Scientist: The target is a DUF4440 domain-containing protein from Amycolatopsis: MSEQEIRELLAERTAAMQAKDPARLVAGYDPGAVKFDLAPPLRNTGTSAEYLTQWFGSFASPVSYTYHDEAITTSGELAVVTALAKMSAVPQGASEPFTLWFRSTLVLRHGDDGWRIVHEHNSTPFYMDGTMRAAVDLQP

The starting design is a 65-residue minibinder: SLPEKYKEFFKEAYQIVKNGYSEEKLKKLAEKYFKDTDVKELSFFSPFKDKNGEKKLYLVHIPIN

Computed backbone of the complex, before any changes:
Amino acid sequence: MSEQEIRELLAERTAAMQAKDPARLVAGYDPGAVKFDLAPPLRNTGTSAEYLTQWFGSFASPVSYTYHDEAITTSGELAVVTALAKMSAVPQGASEPFTLWFRSTLVLRHGDDGWRIVHEHNSTPFYMDGTMRAAVDLQP
Amino acid sequence: SLPEKYKEFFKEAYQIVKNGYSEEKLKKLAEKYFKDTDVKELSFFSPFKDKNGEKKLYLVHIPIN
Repeated sequence: MSEQEIRELLAERTAAMQAKDPARLVAGYDPGAVKFDLAPPLRNTGTSAEYLTQWFGSFASPVSYTYHDEAITTSGELAVVTALAKMSAVPQGASEPFTLWFRSTLVLRHGDDGWRIVHEHNSTPFYMDGTMRAAVDLQP
Repeated sequence: SLPEKYKEFFKEAYQIVKNGYSEEKLKKLAEKYFKDTDVKELSFFSPFKDKNGEKKLYLVHIPIN
């Protein structure tokens, strides 16, 4: 069932993050995937195991990275996932963990090797209160 | 080693953010550790409590090479 296969892909991403394993994450992406990440730049193409190694190096703990309120829509060889993602970890040098909730949209395509992510969009809102701060303290 | 350099860099970067965010200090720190490497950029999370005890979270991005 396509929906179940996609839920398994999400679970694999959670497991790869927990293990801080760049190769397992890279394997879930199409090589040409377009990514709109939380950090600059505005867009990237592809995913680098070297970059993920650096990024995982910024955490002293495993990275908890779970999907919530998932909605999965499939049509032929394409699927869209919308979800809230919850990430938690202890950064290097920090005395406490952080938790961040953000919106995540995944577009997937089914190919010969199964489902792969062709687009990932992650974002936080901004507060519209004159500060324009990223709303990194929201909870569902 | 490079994994150890990342750990040391991030520990020092956390202290900079906690004690008064400074783009220039972060850039100098990144150059100290990575100027002769293939590292193009770094992004990381820095949680801390400010002077009023309020929890803050920075997502820090540093371009390098």

How does it sit?

Colleague: Its first helix lays Y6, K7, F10, K11 and Y14 across the target's Q54–S58 helical stretch and Q92–A94 loop. On its strands, F45 and L57 cover a hydrophobic patch of target F59, M87, F98, L100 and V136, while L59 and H61 meet the target's L38–P40 loop. All structures and binding effects here are computed predictions, not laboratory measurements.

Scientist: Binder S43 grazes target A39 and W55, and L59 rests on target L38 and A39. Is binding gained or reduced with S43→N and L59→Q?

Colleague: Gained, in the prediction. N43 hydrogen-bonds to target Y51, Q59 keeps only target A39, and L42 loosens from target Q54. The longer reach of asparagine may help, though the changes come together. This mutant becomes the parent for further changes.

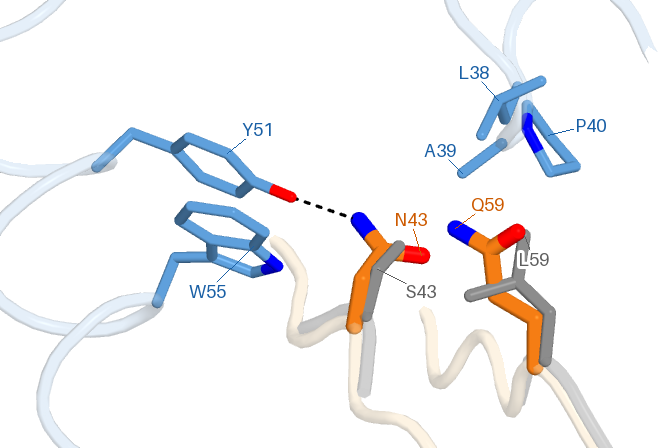
S43→N and L59→Q, with old side chains gray, new ones orange, and target residues, including L38, A39 and Y51, blue. Throughout, dashed lines are the polar contacts of just the one model drawn; a bond that most other predictions lack is treated as absent in the text.

Scientist: F10 lies against target G57, S58 and Q92, and K55 brushes target E96. Should I worry about F10→L with K55→R?

Colleague: Yes, binding is predicted to worsen greatly, and no reliable pose emerges. Leucine may be too small to span the target's helix and loop, but its effect isn't isolated.

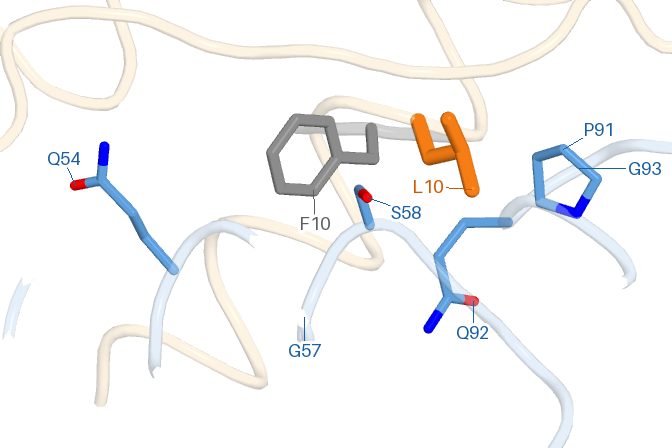
F10→L laid onto the parent's pose, near target G57, S58 and Q92.

Scientist: L57 contacts target F98, L100 and V136, and Q59 contacts target A39. Up, down or flat: how do L57→K and Q59→L affect binding?

Colleague: Far down, as modelled. K57 hydrogen-bonds to the backbone of target T99 and V136 but loses L100. L59 regains target L38, and K55 forms a salt bridge with target E96. Those gains probably cannot pay for putting a charge on a hydrophobic patch.

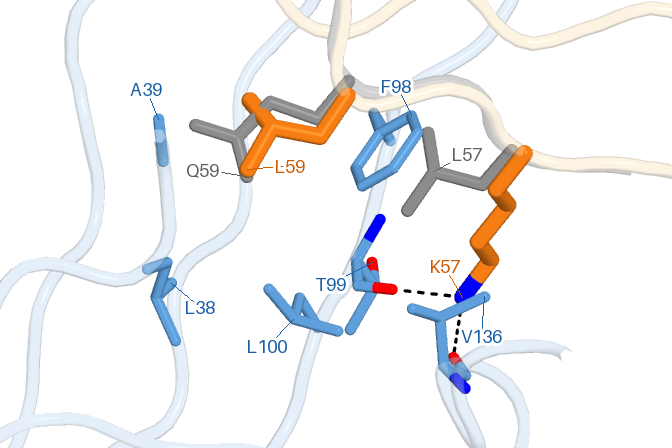
L57→K and Q59→L with target L38, A39, F98, T99, L100 and V136.

Scientist: Y14 sits on target G93 and A94, while P3 and K56 have no stable contacts. Does a mutant with P3→L, Y14→M and K56→N outperform the parent?

Colleague: No, it is predicted to underperform badly. Without a dependable pose, the contacts can't say which change is responsible.

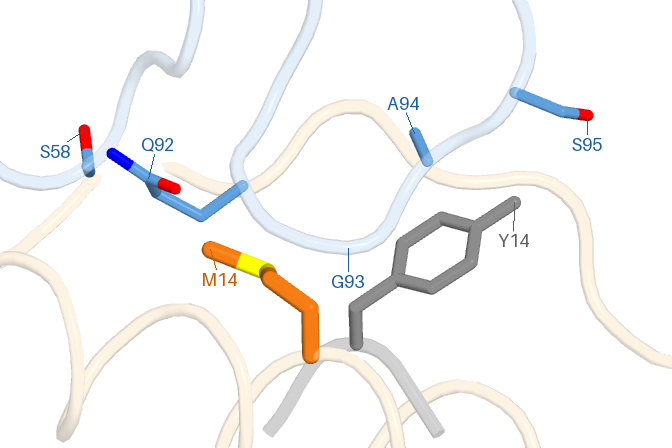
Y14→M beside target G93 and A94.

Scientist: E41 makes a backbone hydrogen bond to target Q54, and F45 nestles among target F59, M87, F98 and L100. After E41→V and F45→L, does the binder bind more or less avidly?

Colleague: Much less avidly, the prediction says, and its placement is uncertain. Valine can still make backbone bonds, so I suspect leucine underfills the space the ring occupies.

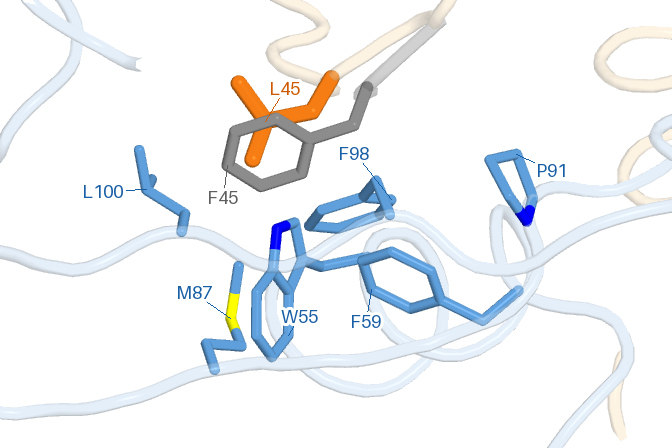
F45→L among target F59, M87, F98 and L100.

Scientist: Y6 leans on target Q54, and F10 on target G57, S58 and Q92. Would Y6→L and F10→Q strengthen the grip?

Colleague: No, the expected grip is far weaker, with no trustworthy pose. Removing both rings plausibly strips the helix of its broad packing face.

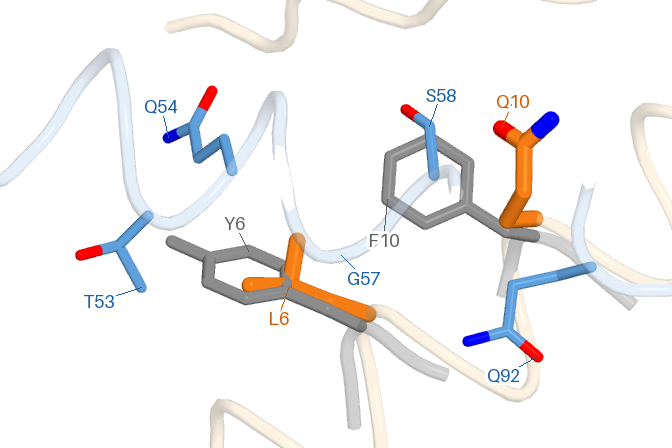
Y6→L and F10→Q near target Q54, G57, S58 and Q92.

Scientist: Binder K49, Y58 and I64 make no lasting target contacts. Is binding gained or reduced with K49→R, Y58→L and I64→V?

Colleague: Reduced, by prediction. R49 forms a salt bridge with target E96, but the binder shifts. F45 loses target F59 and M87, and N43 loses its bond to target Y51. Those losses may outweigh the new charge pair.

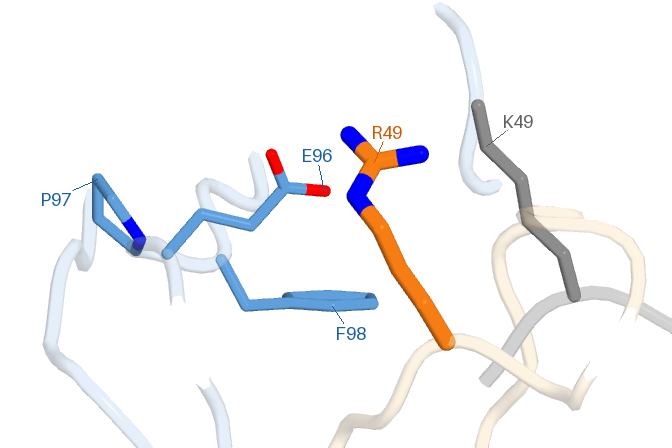
K49→R near target E96, with the parent laid onto the new pose.

Scientist: L42 skims target Q54, F44 skims target S58, and P47 rests on target P91, A94 and F98. Should I worry about L42→M, F44→M and P47→V?

Colleague: No, predicted binding stays about the same. M42 settles against target Q54 and K49 pairs with target E96, while V47 keeps only target P91 and N43 trades target Y51 for the target's P40 backbone. Gains and losses seem to cancel, and the parent stays.

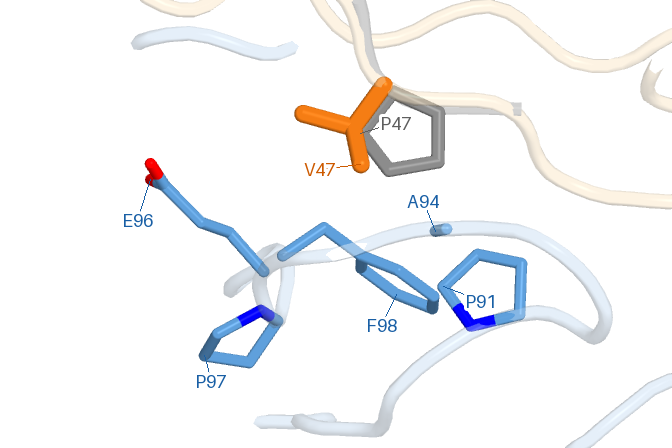
P47→V beside target P91, A94 and F98.

Scientist: F10 touches target G57, S58 and Q92, and H61 touches target P40. Up, down or flat for F10→H with H61→V?

Colleague: Sharply down, as computed. H10 loses target G57, V61 has no stable contact, and F45 loses target L100. A smaller, polar ring and a short valine probably loosen separate parts of the interface.

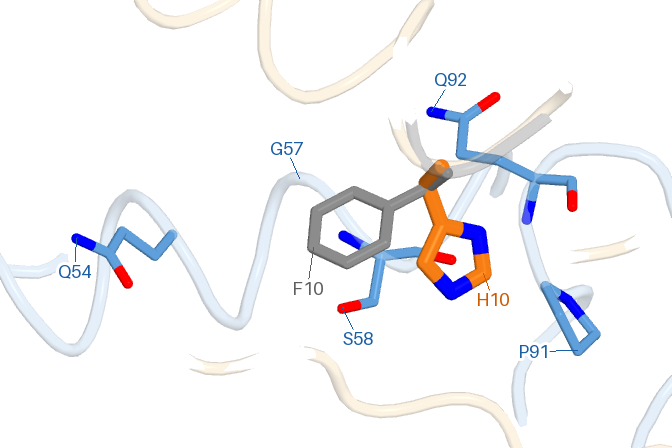
F10→H near target G57, S58 and Q92.

Scientist: V39 grazes target Q54, P47 meets target P91, A94 and F98, and L57 covers target F98, L100 and V136. Do V39→I, P47→Y and L57→A together outperform the parent?

Colleague: No, they fall far short in the prediction. Y47 hydrogen-bonds to the target's T99 backbone, but A57 holds nothing and the pose moves. Alanine likely leaves the hydrophobic patch uncovered.

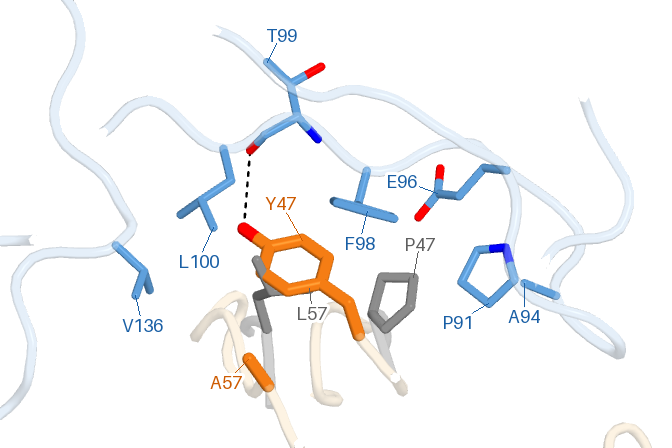
P47→Y and L57→A with target P91, F98, T99, L100 and V136.

Scientist: Y6 contacts target Q54, N43 bonds to target Y51, and Q59 contacts target A39. After Y6→N, N43→D and Q59→S, is binding more or less avid?

Colleague: Less avid, as modelled. N6 hydrogen-bonds to target Q54 and D43 to target Y51, but S59 hardly reaches target A39. Polar bonds may not replace the packing of larger side chains.

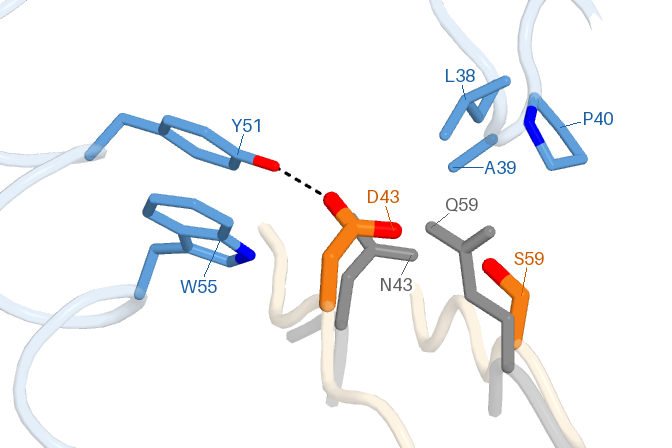
N43→D and Q59→S near target A39 and Y51.

Scientist: With F10 on target G57, S58 and Q92, and N43 bonded to target Y51, would F10→G and N43→S strengthen the grip?

Colleague: No, the predicted grip weakens greatly. G10 only brushes target Q92, and the binder slides, taking L57 off target F98 and H61 off target P40. Glycine removes the ring and may also destabilize the helix.

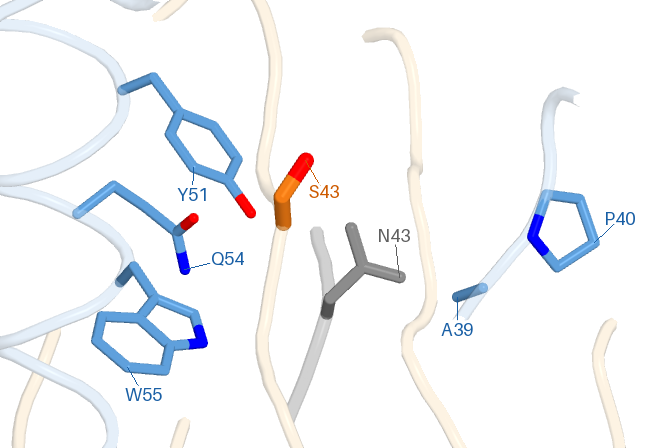
N43→S near target Y51 and Q54.

Scientist: Besides those F10 and N43 contacts, E41 has its backbone bond to target Q54. Is binding gained or reduced with F10→H, E41→L and N43→I?

Colleague: Greatly reduced, the model suggests, with no convincing pose. Isoleucine's side chain cannot hydrogen-bond to target Y51, which may compound the loss of phenylalanine.

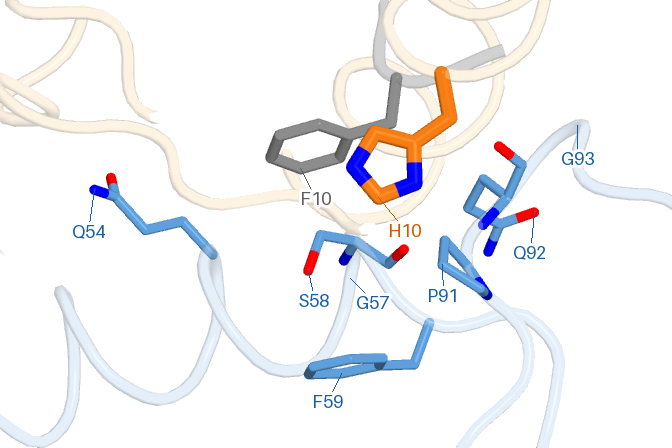
F10→H laid onto the parent's pose, beside target G57, S58 and Q92.

Scientist: K7 lies against target Q92, and F10 against target G57, S58 and Q92. Should I worry about K7→R with F10→H?

Colleague: Yes, binding is predicted to be far worse. Both positions keep their partners, and H10 adds a bond to the target's Q54 backbone. However, F45 loses target F59 and F98, and N43 its bond to target Y51. Changes on the helix apparently disturb how the strand sits.

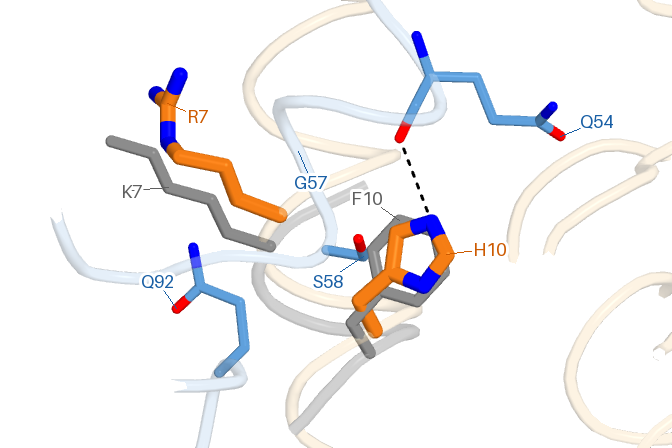
K7→R and F10→H with target Q54, G57, S58 and Q92.

Scientist: Y14 rests on target G93 and A94, while E8 and S46 lack stable contacts. Up, down or flat for E8→K, Y14→M and S46→A?

Colleague: Up, in the prediction. M14 lies against target P91 and G93, and K18 gains a hydrogen bond to the target's G93 backbone. K8 and A46 make no lasting contact. Flexible methionine may fit this loop better, which casts suspicion on its companions in the earlier Y14→M mutant. This is the new parent.

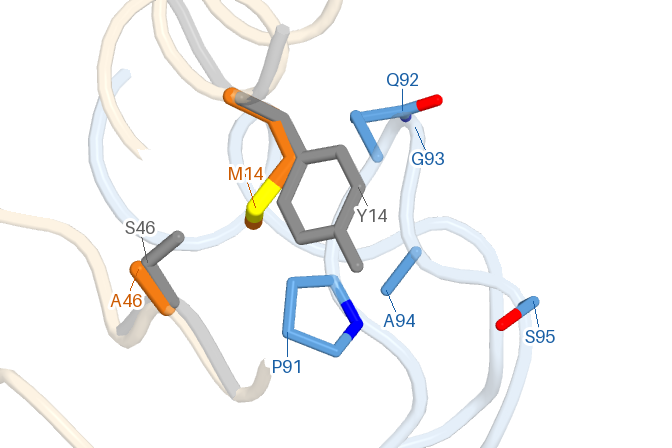
Y14→M and S46→A near target P91, G93 and A94.

Scientist: Binder K49, K56 and Y58 have no steady partners on the target. Does a mutant with K49→R, K56→N and Y58→L outperform this parent?

Colleague: Yes, it is predicted to, and it becomes the parent. R49 forms a salt bridge with target E96, N56 grazes target V136, and L58 has no stable contact. K18 bonds to target S95, and F10 and L42 gain target Q54, though P47 loses target F98. The salt bridge may pay off here because F45 keeps its contacts.

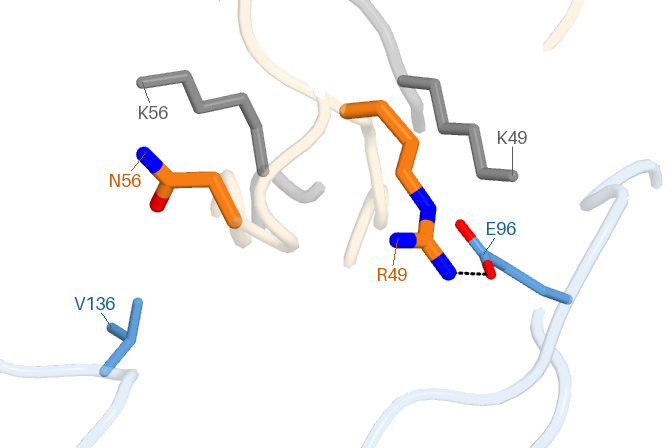
K49→R and K56→N with target E96 and V136.

Scientist: Y6 now covers target T53 and Q54, L42 touches target Q54, and F44 skims target S58. After Y6→G, L42→N and F44→I, is binding more or less avid?

Colleague: Far less avid, by prediction, and no reliable pose emerges. Lost packing around target Q54 is a plausible cause, as is a less stable binder fold.

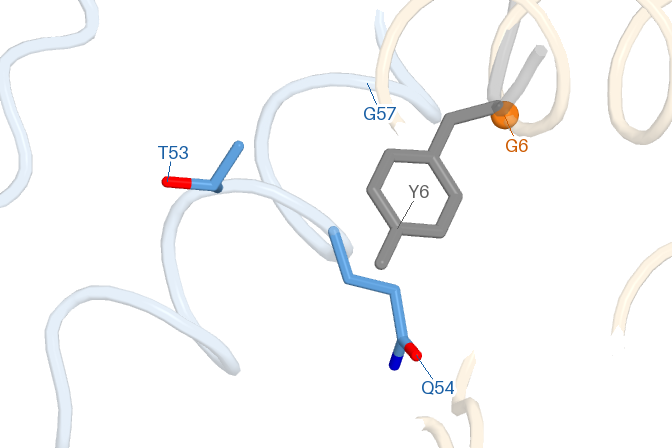
Y6→G laid onto the parent's pose, near target T53 and Q54.

Scientist: Y6 sits on target T53 and Q54, K7 brushes target G57 and Q92, and K55 brushes target E96. Would Y6→F, K7→R and K55→Y strengthen the grip?

Colleague: No, the modelled grip is much weaker. F6 keeps only target Q54, R7 holds nothing, and Y55 grazes target F98 and T99. F10 and L42 lose their packing on target Q54, and E41 its bond there, so that cluster seems easily disturbed.

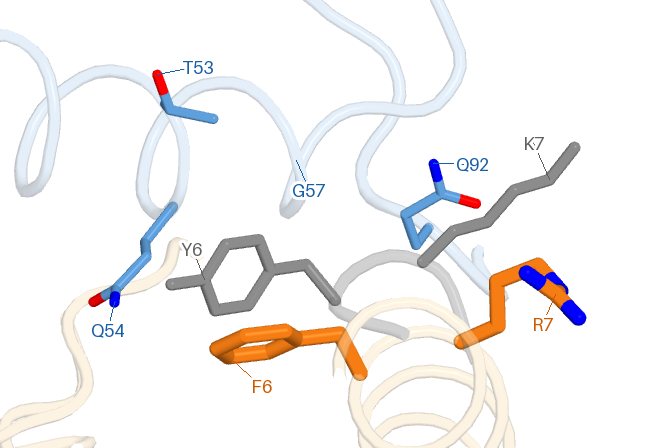
Y6→F and K7→R with target T53, Q54, G57 and Q92.

Scientist: E41 has its backbone bond to target Q54, R49 pairs with target E96, and Q59 touches target A39. Is binding gained or reduced with E41→S, R49→K and Q59→L?

Colleague: Neither; predicted binding is about unchanged, so the parent stays. S41 hardly reaches target Q54, the salt bridge goes, and so do the bonds to target Y51 and S95. L59 adds target L38, and that packing may compensate.

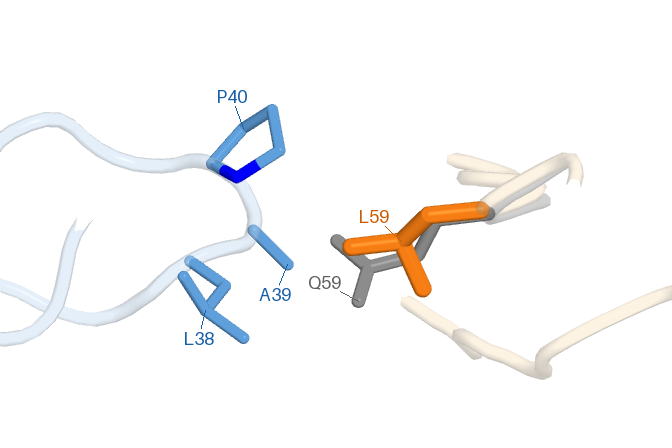
Q59→L beside target L38, A39 and P40.

Scientist: Which design is best overall?

Colleague: The one carrying E8→K, Y14→M, S43→N, S46→A, K49→R, K56→N, Y58→L and L59→Q. It is predicted to bind far better than the start, with a confidently modelled interface.

Its sequence is: SLPEKYKKFFKEAMQIVKNGYSEEKLKKLAEKYFKDTDVKELNFFAPFRDKNGEKNLLQVHIPIN

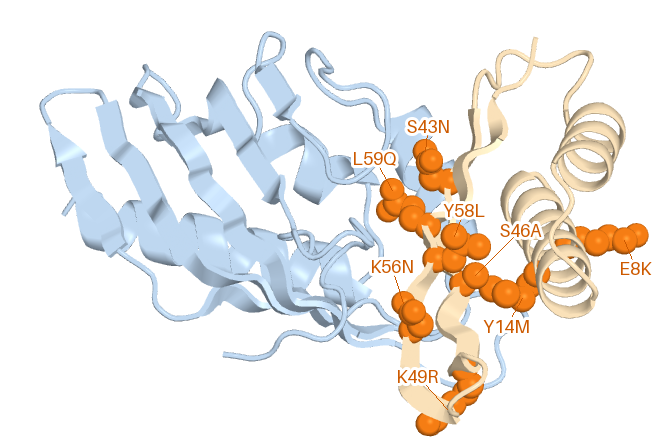
The final complex, with the target pale blue, the binder pale orange, and side chains that differ from the start as orange spheres.

Scientist: What does this target want from a binder?

Colleague: The changes come in groups, so individual roles are inferred. The predictions favor a hydrophobic center, with F45 against target F59, M87, F98 and L100, and L57 against target F98, L100 and V136. They also favor aromatic Y6 on target T53 and Q54, and F10 bridging that helix to target Q92.

Around that center, they favor flexible M14 and compact P47 at target P91 and A94, K18 bonding to target G93 and S95, and H61 on target P40. A hydrogen bond from N43 to target Y51 and a salt bridge from R49 to target E96 accompany gains, but both look exchangeable, and position 59 accepts glutamine or leucine.

They argue against replacing Y6 or F10, shrinking F45, or making position 57 small or charged. Above all, avoid buying a new polar bond at the expense of the central packing.